# Design review of a nanobody against a DUF3253 protein

The target is a DUF3253 domain-containing protein from Alphaproteobacteria, possibly just one domain of it. The site is a largely helical surface mixing small nonpolar side chains with charged ones. All structures and outcomes here come from computer prediction, not from measurement.

Target sequence: MNDNNETTDPAEAPGTAESATTRDPVADAILACLAAAKPGGSASPEDVARTVAEVRRKPSDPPDLWRRYLPAVKQQAISLARAGSIQVLRKGKPVDDPAHVKGIIRYRLPA

Starting nanobody: DVQLQASGGGSVQAGGSLRLSCVASQNVSSIPVMGWYRQVPGSQRERVALIFGGGTEYAGSVEGRFTISRDNAKNSIYLQMNNLKPEDSAVYYCRAFLKKPYWGQGTQVTVSS

Backbone model:
């Protein structure tokens, strides 16, 4: 009995791989933040992480919960950018290689 | 900054209904997460309902009885509260999250036995 590792989510088999990008809660939050921005607007990785934290937080969670989502936000943004669903911006301009950009970045929907 | 104006509170007997409204100072379509919270004296504010691009969420104690909705044309969100119970009595607050939280003023809901 105690060796059952996911009794709360037995239907969460790893077989739904085709939905990993567009149905990922973090990817959804990126897209929601960007859809809420005005046309031509952008969001920072922190903006997205705070939005993820706002939806997912529980009463006992610390105020800085959003920091724990930053790595996932950045990873999902790279996947979305490679798929052409968003752009990663550096100094206001889209980058060609979102996985290797350095410095301060933002995200935007393509035109 | 986002300014929020909540209204629609009042007194009602148990089993009754109320609809809360919250008007935002900017387009609610441009606010990623909005919601309703409530507070009884001596307790922390508790989340009642959220509305966001990925859907809605409700506290277990209100699920099936309360419905949050968004009206972009009126720049508002609503909380339809049905089958009200005395334990629903509280000050209700509208909250918007756009990079940081913003709160409206409270509106009192009082449910009599």
């Amino acid at each position: 009995m105690n060796d059952n590792n996911e009794t709360t989510d037995p239907a969460e088999a790893p077989g739904t791989a085709e939905s990993a990008t567009t149905r990922d809660p973090v990817a959804d939050a990126i897209l929601a933040c960007l859809a809420a921005a005005k046309p031509g607007g952008s969001a920072s990785p922190e903006d997205v992480a705070r939005t993820v934290a706002e939806v997912r937080r529980k009463p006992s969670d610390p105020p800085d919960l959003w920091r724990r989502y930053l790595p996932a936000v950045k990873q999902q943004a790279i996947s979305l950018a490679r798929a052409g669903s968003i752009q990663v911006l550096r100094k206001g301009k889209p980058v060609d290689d979102p996985a290797h950009v350095k410095g301060i970045i933002r995200y935007r929907l393509p035109a | 900054d986002v300014q929020l104006q909540a209204s629609g509170g009042g007194s009602v007997q148990a089993g009754g209904s109320l609809r809360l409204s919250c008007v935002a100072s900017q387009n609610v379509s441009s606010i990623p997460v909005m919601g309703w919270y409530r507070q009884v004296p001596g307790s922390q504010r508790e989340r009642v309902a959220l509305i966001f691009g990925g859907g809605t969420e409700y506290a277990g104690s209100v699920e099936g009885r309360f419905t949050i909705s968004r009206d972009n044309a009126k720049n508002s969100i609503y909380l339809q509260m049905n089958n009200l119970k005395p334990e629903d009595s509280a000050v209700y607050y509208c909250r918007a999250f756009l990079k940081k939280p913003y709160w409206g003023q409270g509106t009192q809901v009082t449910v009599s036995s």

Numbering is sequential along each chain, and every change is in the binder. Initially, binder Ser30 and Pro32 (CDR1) rest on target Ala36, while Val33 (CDR1), Leu50 and Phe52 (CDR2) gather around target Val55. In CDR3, Arg95 forms a salt bridge with target Glu54, and Phe97 lies across target Arg50, Thr51 and Glu54. The starting design is the first running best.

1. The modeled complex suggests that E57I with K99N loosens binding. Binder Glu57 (CDR2) grazes target Val55, and Lys99 (CDR3) grazes target Asp47. With both charges removed, the mutant has no reliable placement. Neither contact is substantial, and the blame cannot be divided.

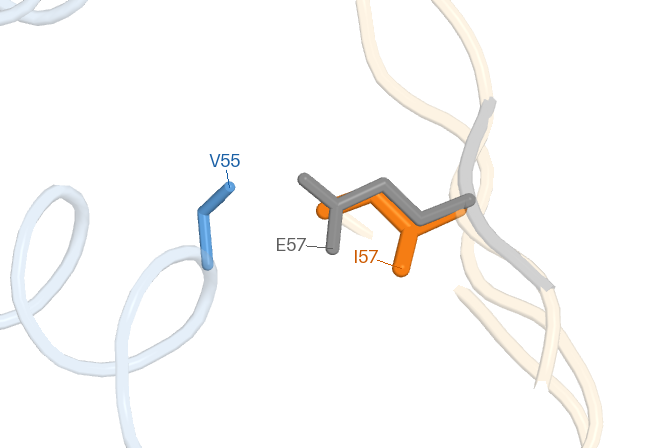
E57I overlaid on the earlier pose near target Val55, with the old side chain gray, the new one orange and target residues blue. Only one of the repeated predictions is pictured each time, with dashes for its possible hydrogen bonds; only those that persist from model to model count as bonds in the text.

2. After K99I alone, the binder is predicted to bind far more loosely. The light touch on target Asp47 gives way to an uncertain pose. Both replacements for Lys99 remove a positive charge near that acid, so the attraction may matter more than the contact implies.

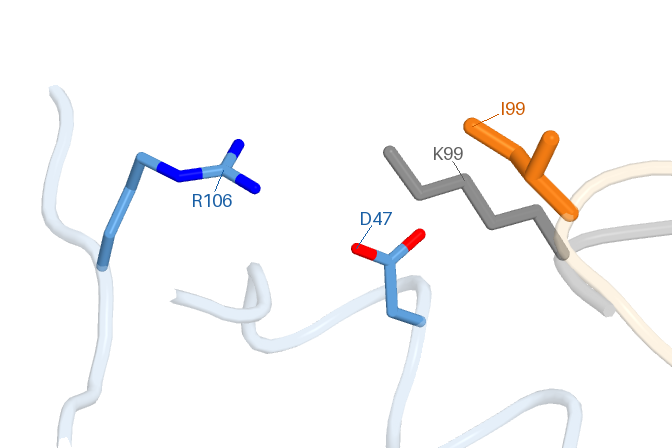
K99I overlaid on the earlier pose, with target Asp47 and Arg106.

3. I'd call L50A a predicted winner. The smaller CDR2 side chain still meets target Val55, but the pose shifts. Binder Pro32 gains target Thr51, while framework Tyr37 hydrogen-bonds to the backbone of target Arg57 and leans on Pro59. Trimming leucine may permit this new seating. Ala50 is carried forward.

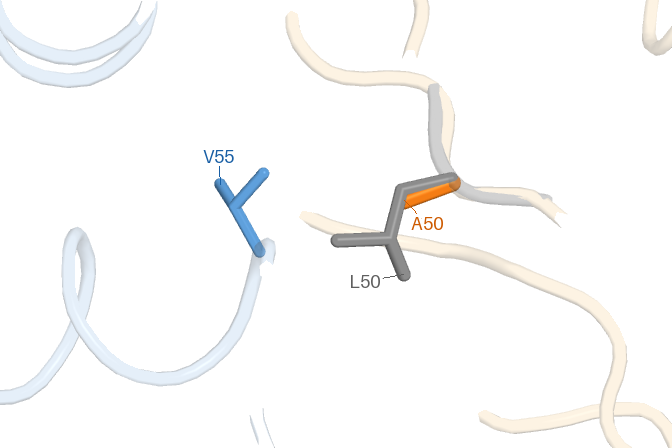
L50A beside target Val55, with the old binder overlaid on the new pose.

4. The model suggests that G53P weakens binding relative to the running best. In CDR2, proline presses on target Ala32, which glycine only brushes. The binder moves, and its framework Arg47 gains hydrogen bonds to the backbone of target Glu54 and Val55. However, Tyr37 loses both new contacts and Val33 leaves target Val55, which may outweigh those gains.

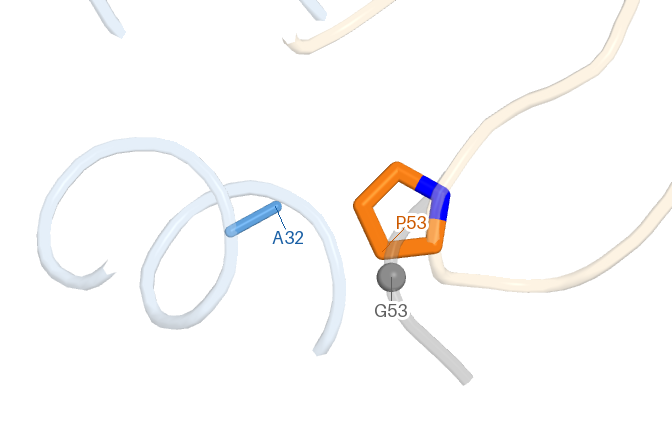
G53P beside target Ala32.

5. After F52N with E57S, binding is expected to be much weaker. In the running best, binder Phe52 covers target Pro25, Asp28, Ala29 and Val55, while Glu57 contacts Val55 and pairs with target Arg56. The mutant finds no dependable pose. Losing either the ring or the salt bridge could be responsible.

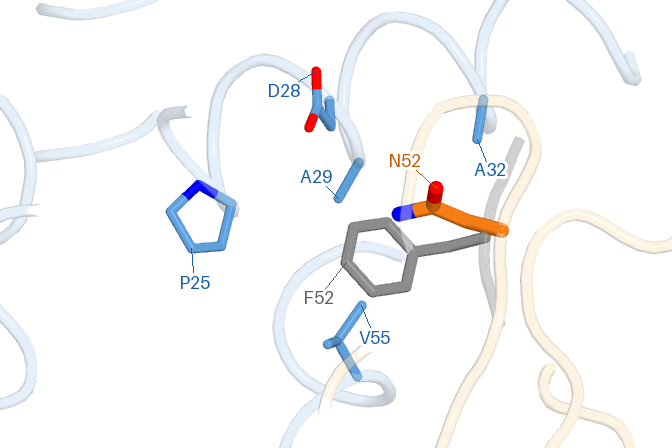
F52N overlaid on the earlier pose, with target Pro25, Asp28, Ala29, Ala32 and Val55.

6. I'd call F52V a loser for predicted binding. Valine keeps the position hydrophobic, yet the model cannot place this mutant with confidence. Like asparagine, it is probably too small to span target Pro25, Asp28, Ala29 and Val55 as the ring does.

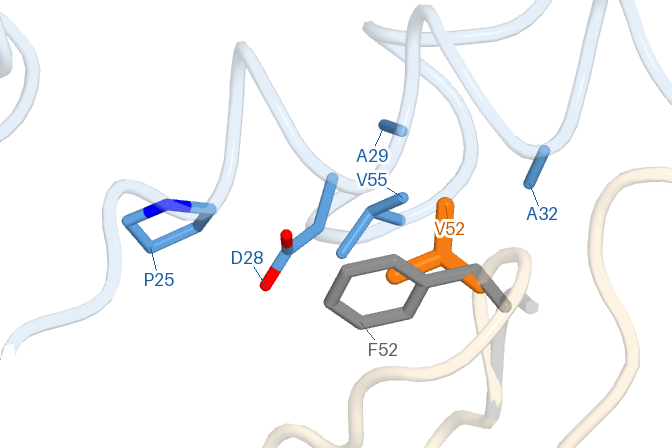
F52V overlaid on the earlier pose, with target Pro25, Asp28, Ala29, Ala32 and Val55.

7. The modeled complex suggests that S30K leaves binding about the same. Serine in CDR1 skims target Ala36, and lysine skims Ala35 as well. Neither alanine offers the new charge a partner. Ser30 stays.

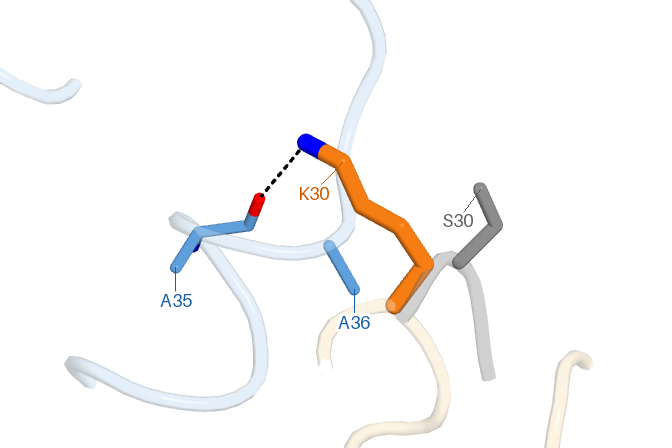
S30K near target Ala35 and Ala36.

8. After R95S, the binder is predicted to bind far more loosely. Binder Arg95 pairs with target Glu54, despite lying near the positive target Arg57. Serine leaves no trustworthy pose, suggesting that the salt bridge is worth more than any relief from repulsion.

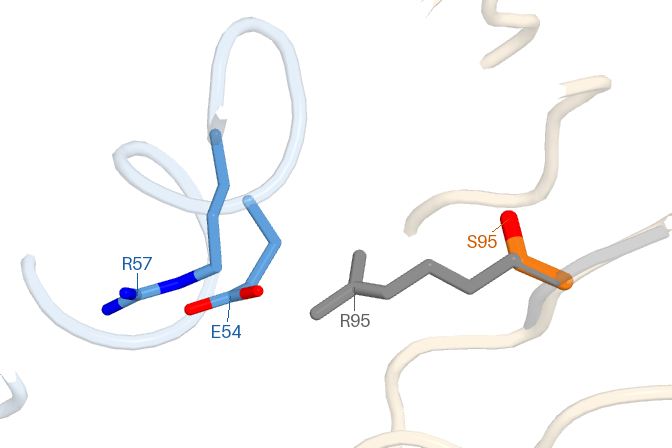
R95S overlaid on the earlier pose, with target Glu54 and Arg57.

9. I'd call T56V with R95S a heavy loser in the predictions. Binder Thr56 (CDR2) has no consistent target contact, and the pose is again unresolved. Losing the bridge to target Glu54 is explanation enough, and valine provides no evident rescue.

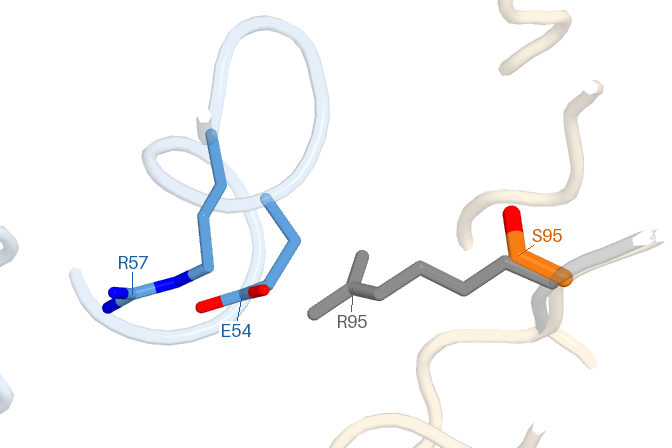
R95S overlaid on the earlier pose, with target Glu54 and Arg57.

10. The model suggests that G53R with G55V greatly loosens binding. These CDR2 glycines lightly touch target Ala32 and Asp28, respectively, and the mutant has no convincing placement. The added bulk may crowd the helix or distort the loop, but neither change is isolated.

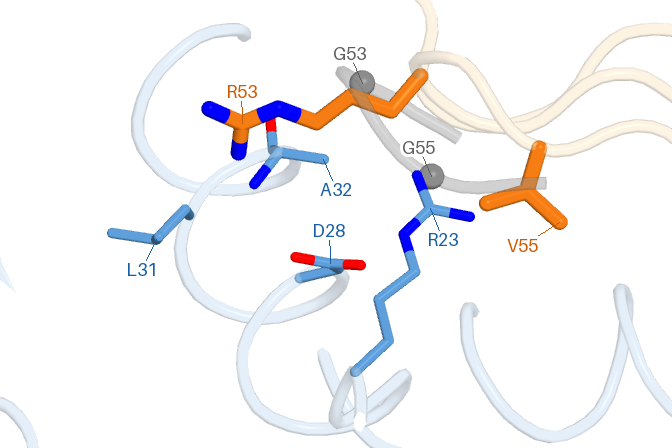
G53R and G55V, with target Arg23, Asp28, Leu31 and Ala32.

11. After S29Q with A50Y, the binder is predicted to bind more tightly. Gln29 (CDR1) just reaches target Ala36, where serine has no lasting contact, and Tyr50 keeps the packing on target Val55. Binder Arg47 gains hydrogen bonds to the backbone of target Glu54 and Val55, while the Pro32 and Tyr37 contacts gained in mutant 3 disappear. Neither change can take sole credit, though smaller is evidently not a general rule at position 50. Both are carried forward.

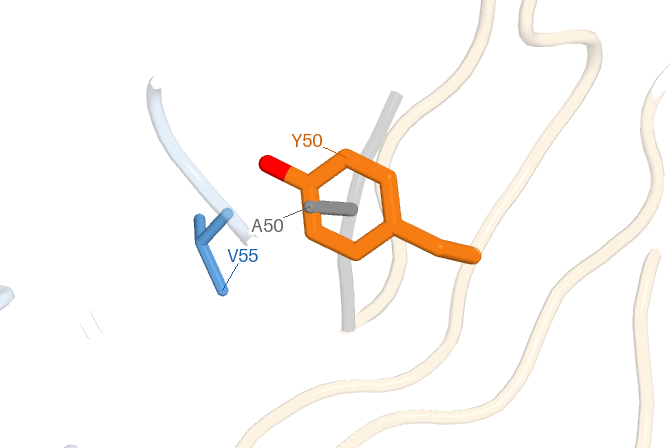
A50Y beside target Val55.

12. I'd call L98W a winner for predicted binding. Leucine at this CDR3 position makes no stable contact, whereas tryptophan lies against target Cys33 and Asp47. Binder Phe52 also gains target Ala32 and Thr51. The broad indole ring probably covers surface that leucine leaves unused. Trp98 joins the running best.

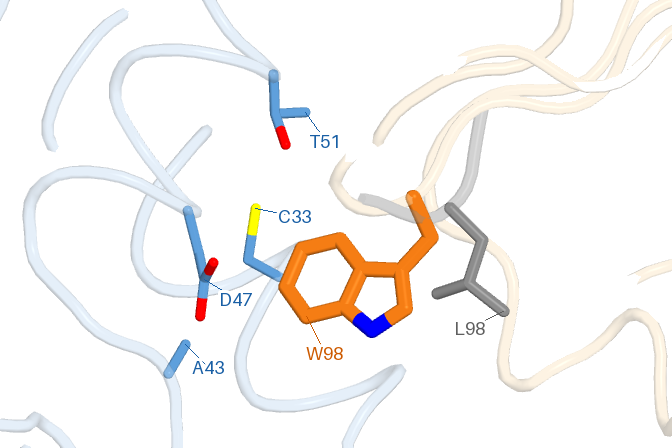
L98W with target Cys33, Ala43, Asp47 and Thr51.

13. The modeled complex suggests that S30D loosens binding. Binder Ser30 now hydrogen-bonds to the backbone of target Ala36, but aspartate merely brushes that residue. A carboxylate cannot donate a hydrogen bond to a backbone carbonyl, which may explain the cost. Lysine, tolerated earlier, can donate one, although it was tried before this bond appeared.

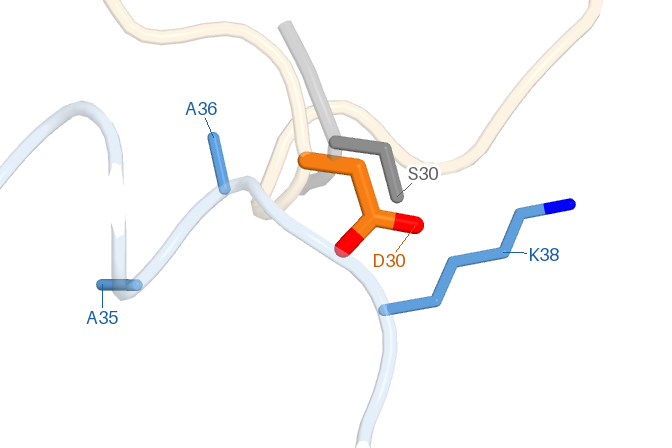
S30D near target Ala35, Ala36 and Lys38.

14. After I31L, the binder is expected to bind as before. Isoleucine in CDR1 has only a glancing contact with target Ala36, and leucine has no regular one, so little seems to be at stake. Ile31 stays.

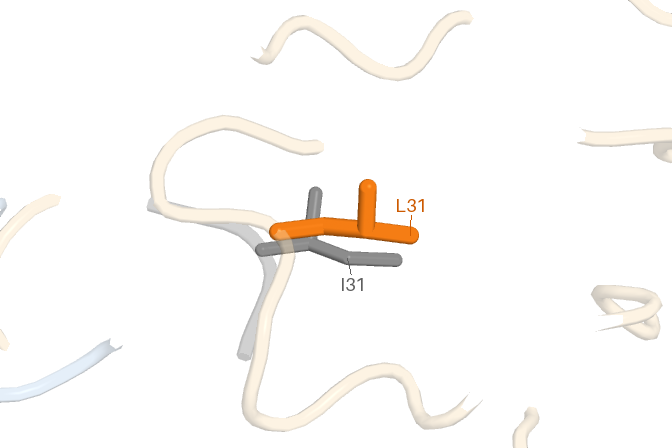
I31L, with no target residue close enough to draw.

15. I'd call R95D a major loser for predicted binding. The salt bridge becomes a repulsive pairing with target Glu54. Binder Arg47 picks up a bridge to that acid, and Pro32 and Gln44 gain target Ala32 and Pro59, respectively. But Val33 loses target Glu54, Phe52 loses Ala32 and Lys99 loses Asp47. Together with R95S, this argues for a positive charge at position 95.

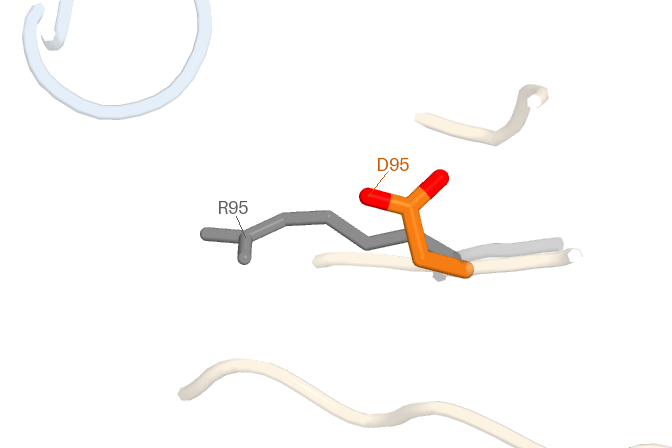
R95D with the old binder overlaid on the new pose and no target residue close enough to draw.

16. The model suggests that F97L sharply weakens binding. Binder Phe97 stretches over target Arg50, Thr51 and Glu54, and with leucine the pose becomes uncertain. A flat ring probably covers threonine and the carbon stems of the charged residues better than a branched chain can.

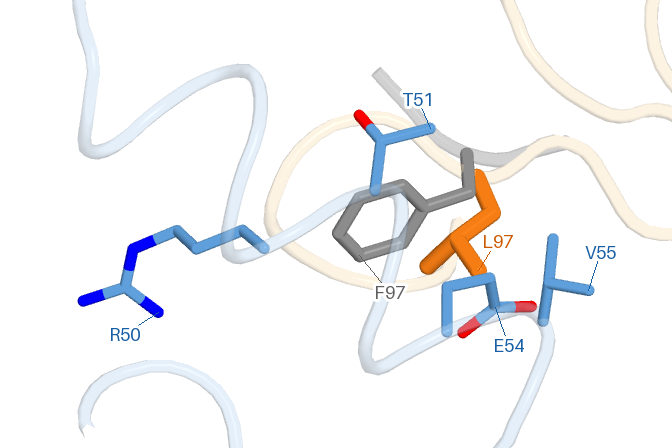
F97L overlaid on the earlier pose, with target Arg50, Thr51, Glu54 and Val55.

17. After G53P, now on a binder carrying Gln29, Tyr50 and Trp98, binding is predicted to be tighter. Glycine's faint contact with target Ala32 becomes proline packing on Asp28, Ala29 and Ala32. Binder Phe52 gives up target Ala29, Ala32 and Thr51. Meanwhile, Arg47 bridges to target Glu54, Tyr50 hydrogen-bonds to the backbone of target Val55, and Trp98 gains target Ala36. The reversal from mutant 4 may arise because the Tyr37 contacts are already gone, leaving proline less to disrupt. Pro53 is kept.

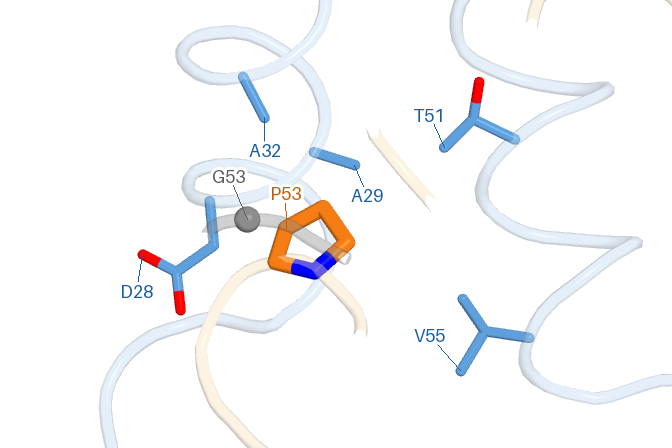
G53P with target Asp28, Ala29, Ala32, Thr51 and Val55.

The overall best is mutant 17, which differs from the start by S29Q, L50Y, G53P and L98W. Its interface is confidently modeled, and it is predicted to bind far better than the starting nanobody.

Final sequence: DVQLQASGGGSVQAGGSLRLSCVASQNVQSIPVMGWYRQVPGSQRERVAYIFPGGTEYAGSVEGRFTISRDNAKNSIYLQMNNLKPEDSAVYYCRAFWKKPYWGQGTQVTVSS

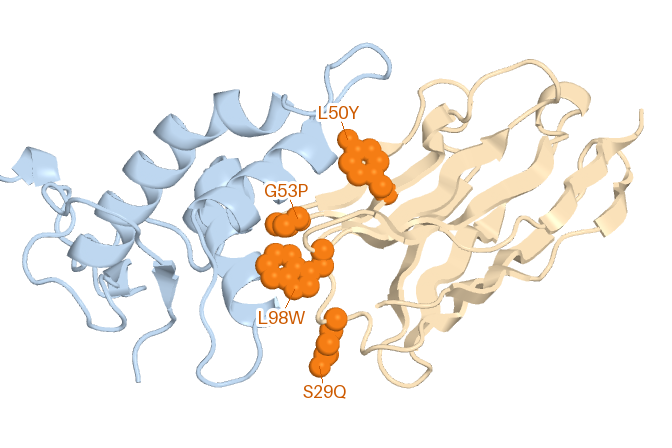
The final complex, with the target pale blue, the binder pale orange and side chains that differ from the start as orange spheres.

The predictions favor a binder built around target Glu54 and Val55. Binder Arg95 supplies a salt bridge to Glu54, and framework Arg47 adds another, plus hydrogen bonds to the backbone of both residues. Aromatic side chains provide much of the packing: Tyr50 and Phe52 on target Val55, Phe97 across target Arg50, Thr51 and Glu54, and Trp98 on target Cys33, Ala36 and Asp47. Lysine is preferred at binder position 99, beside target Asp47. Proline at 53 suits the alanine-rich helix, but is favored only with the other retained changes present.

The predictions argue against removing the positive charge at binder positions 95 or 99, shrinking the rings at 52 or 97, placing aspartate at 30, or introducing Arg53 and Val55 together. Because contacts move as the binder changes, a change rejected in one setting can be worth testing again in another.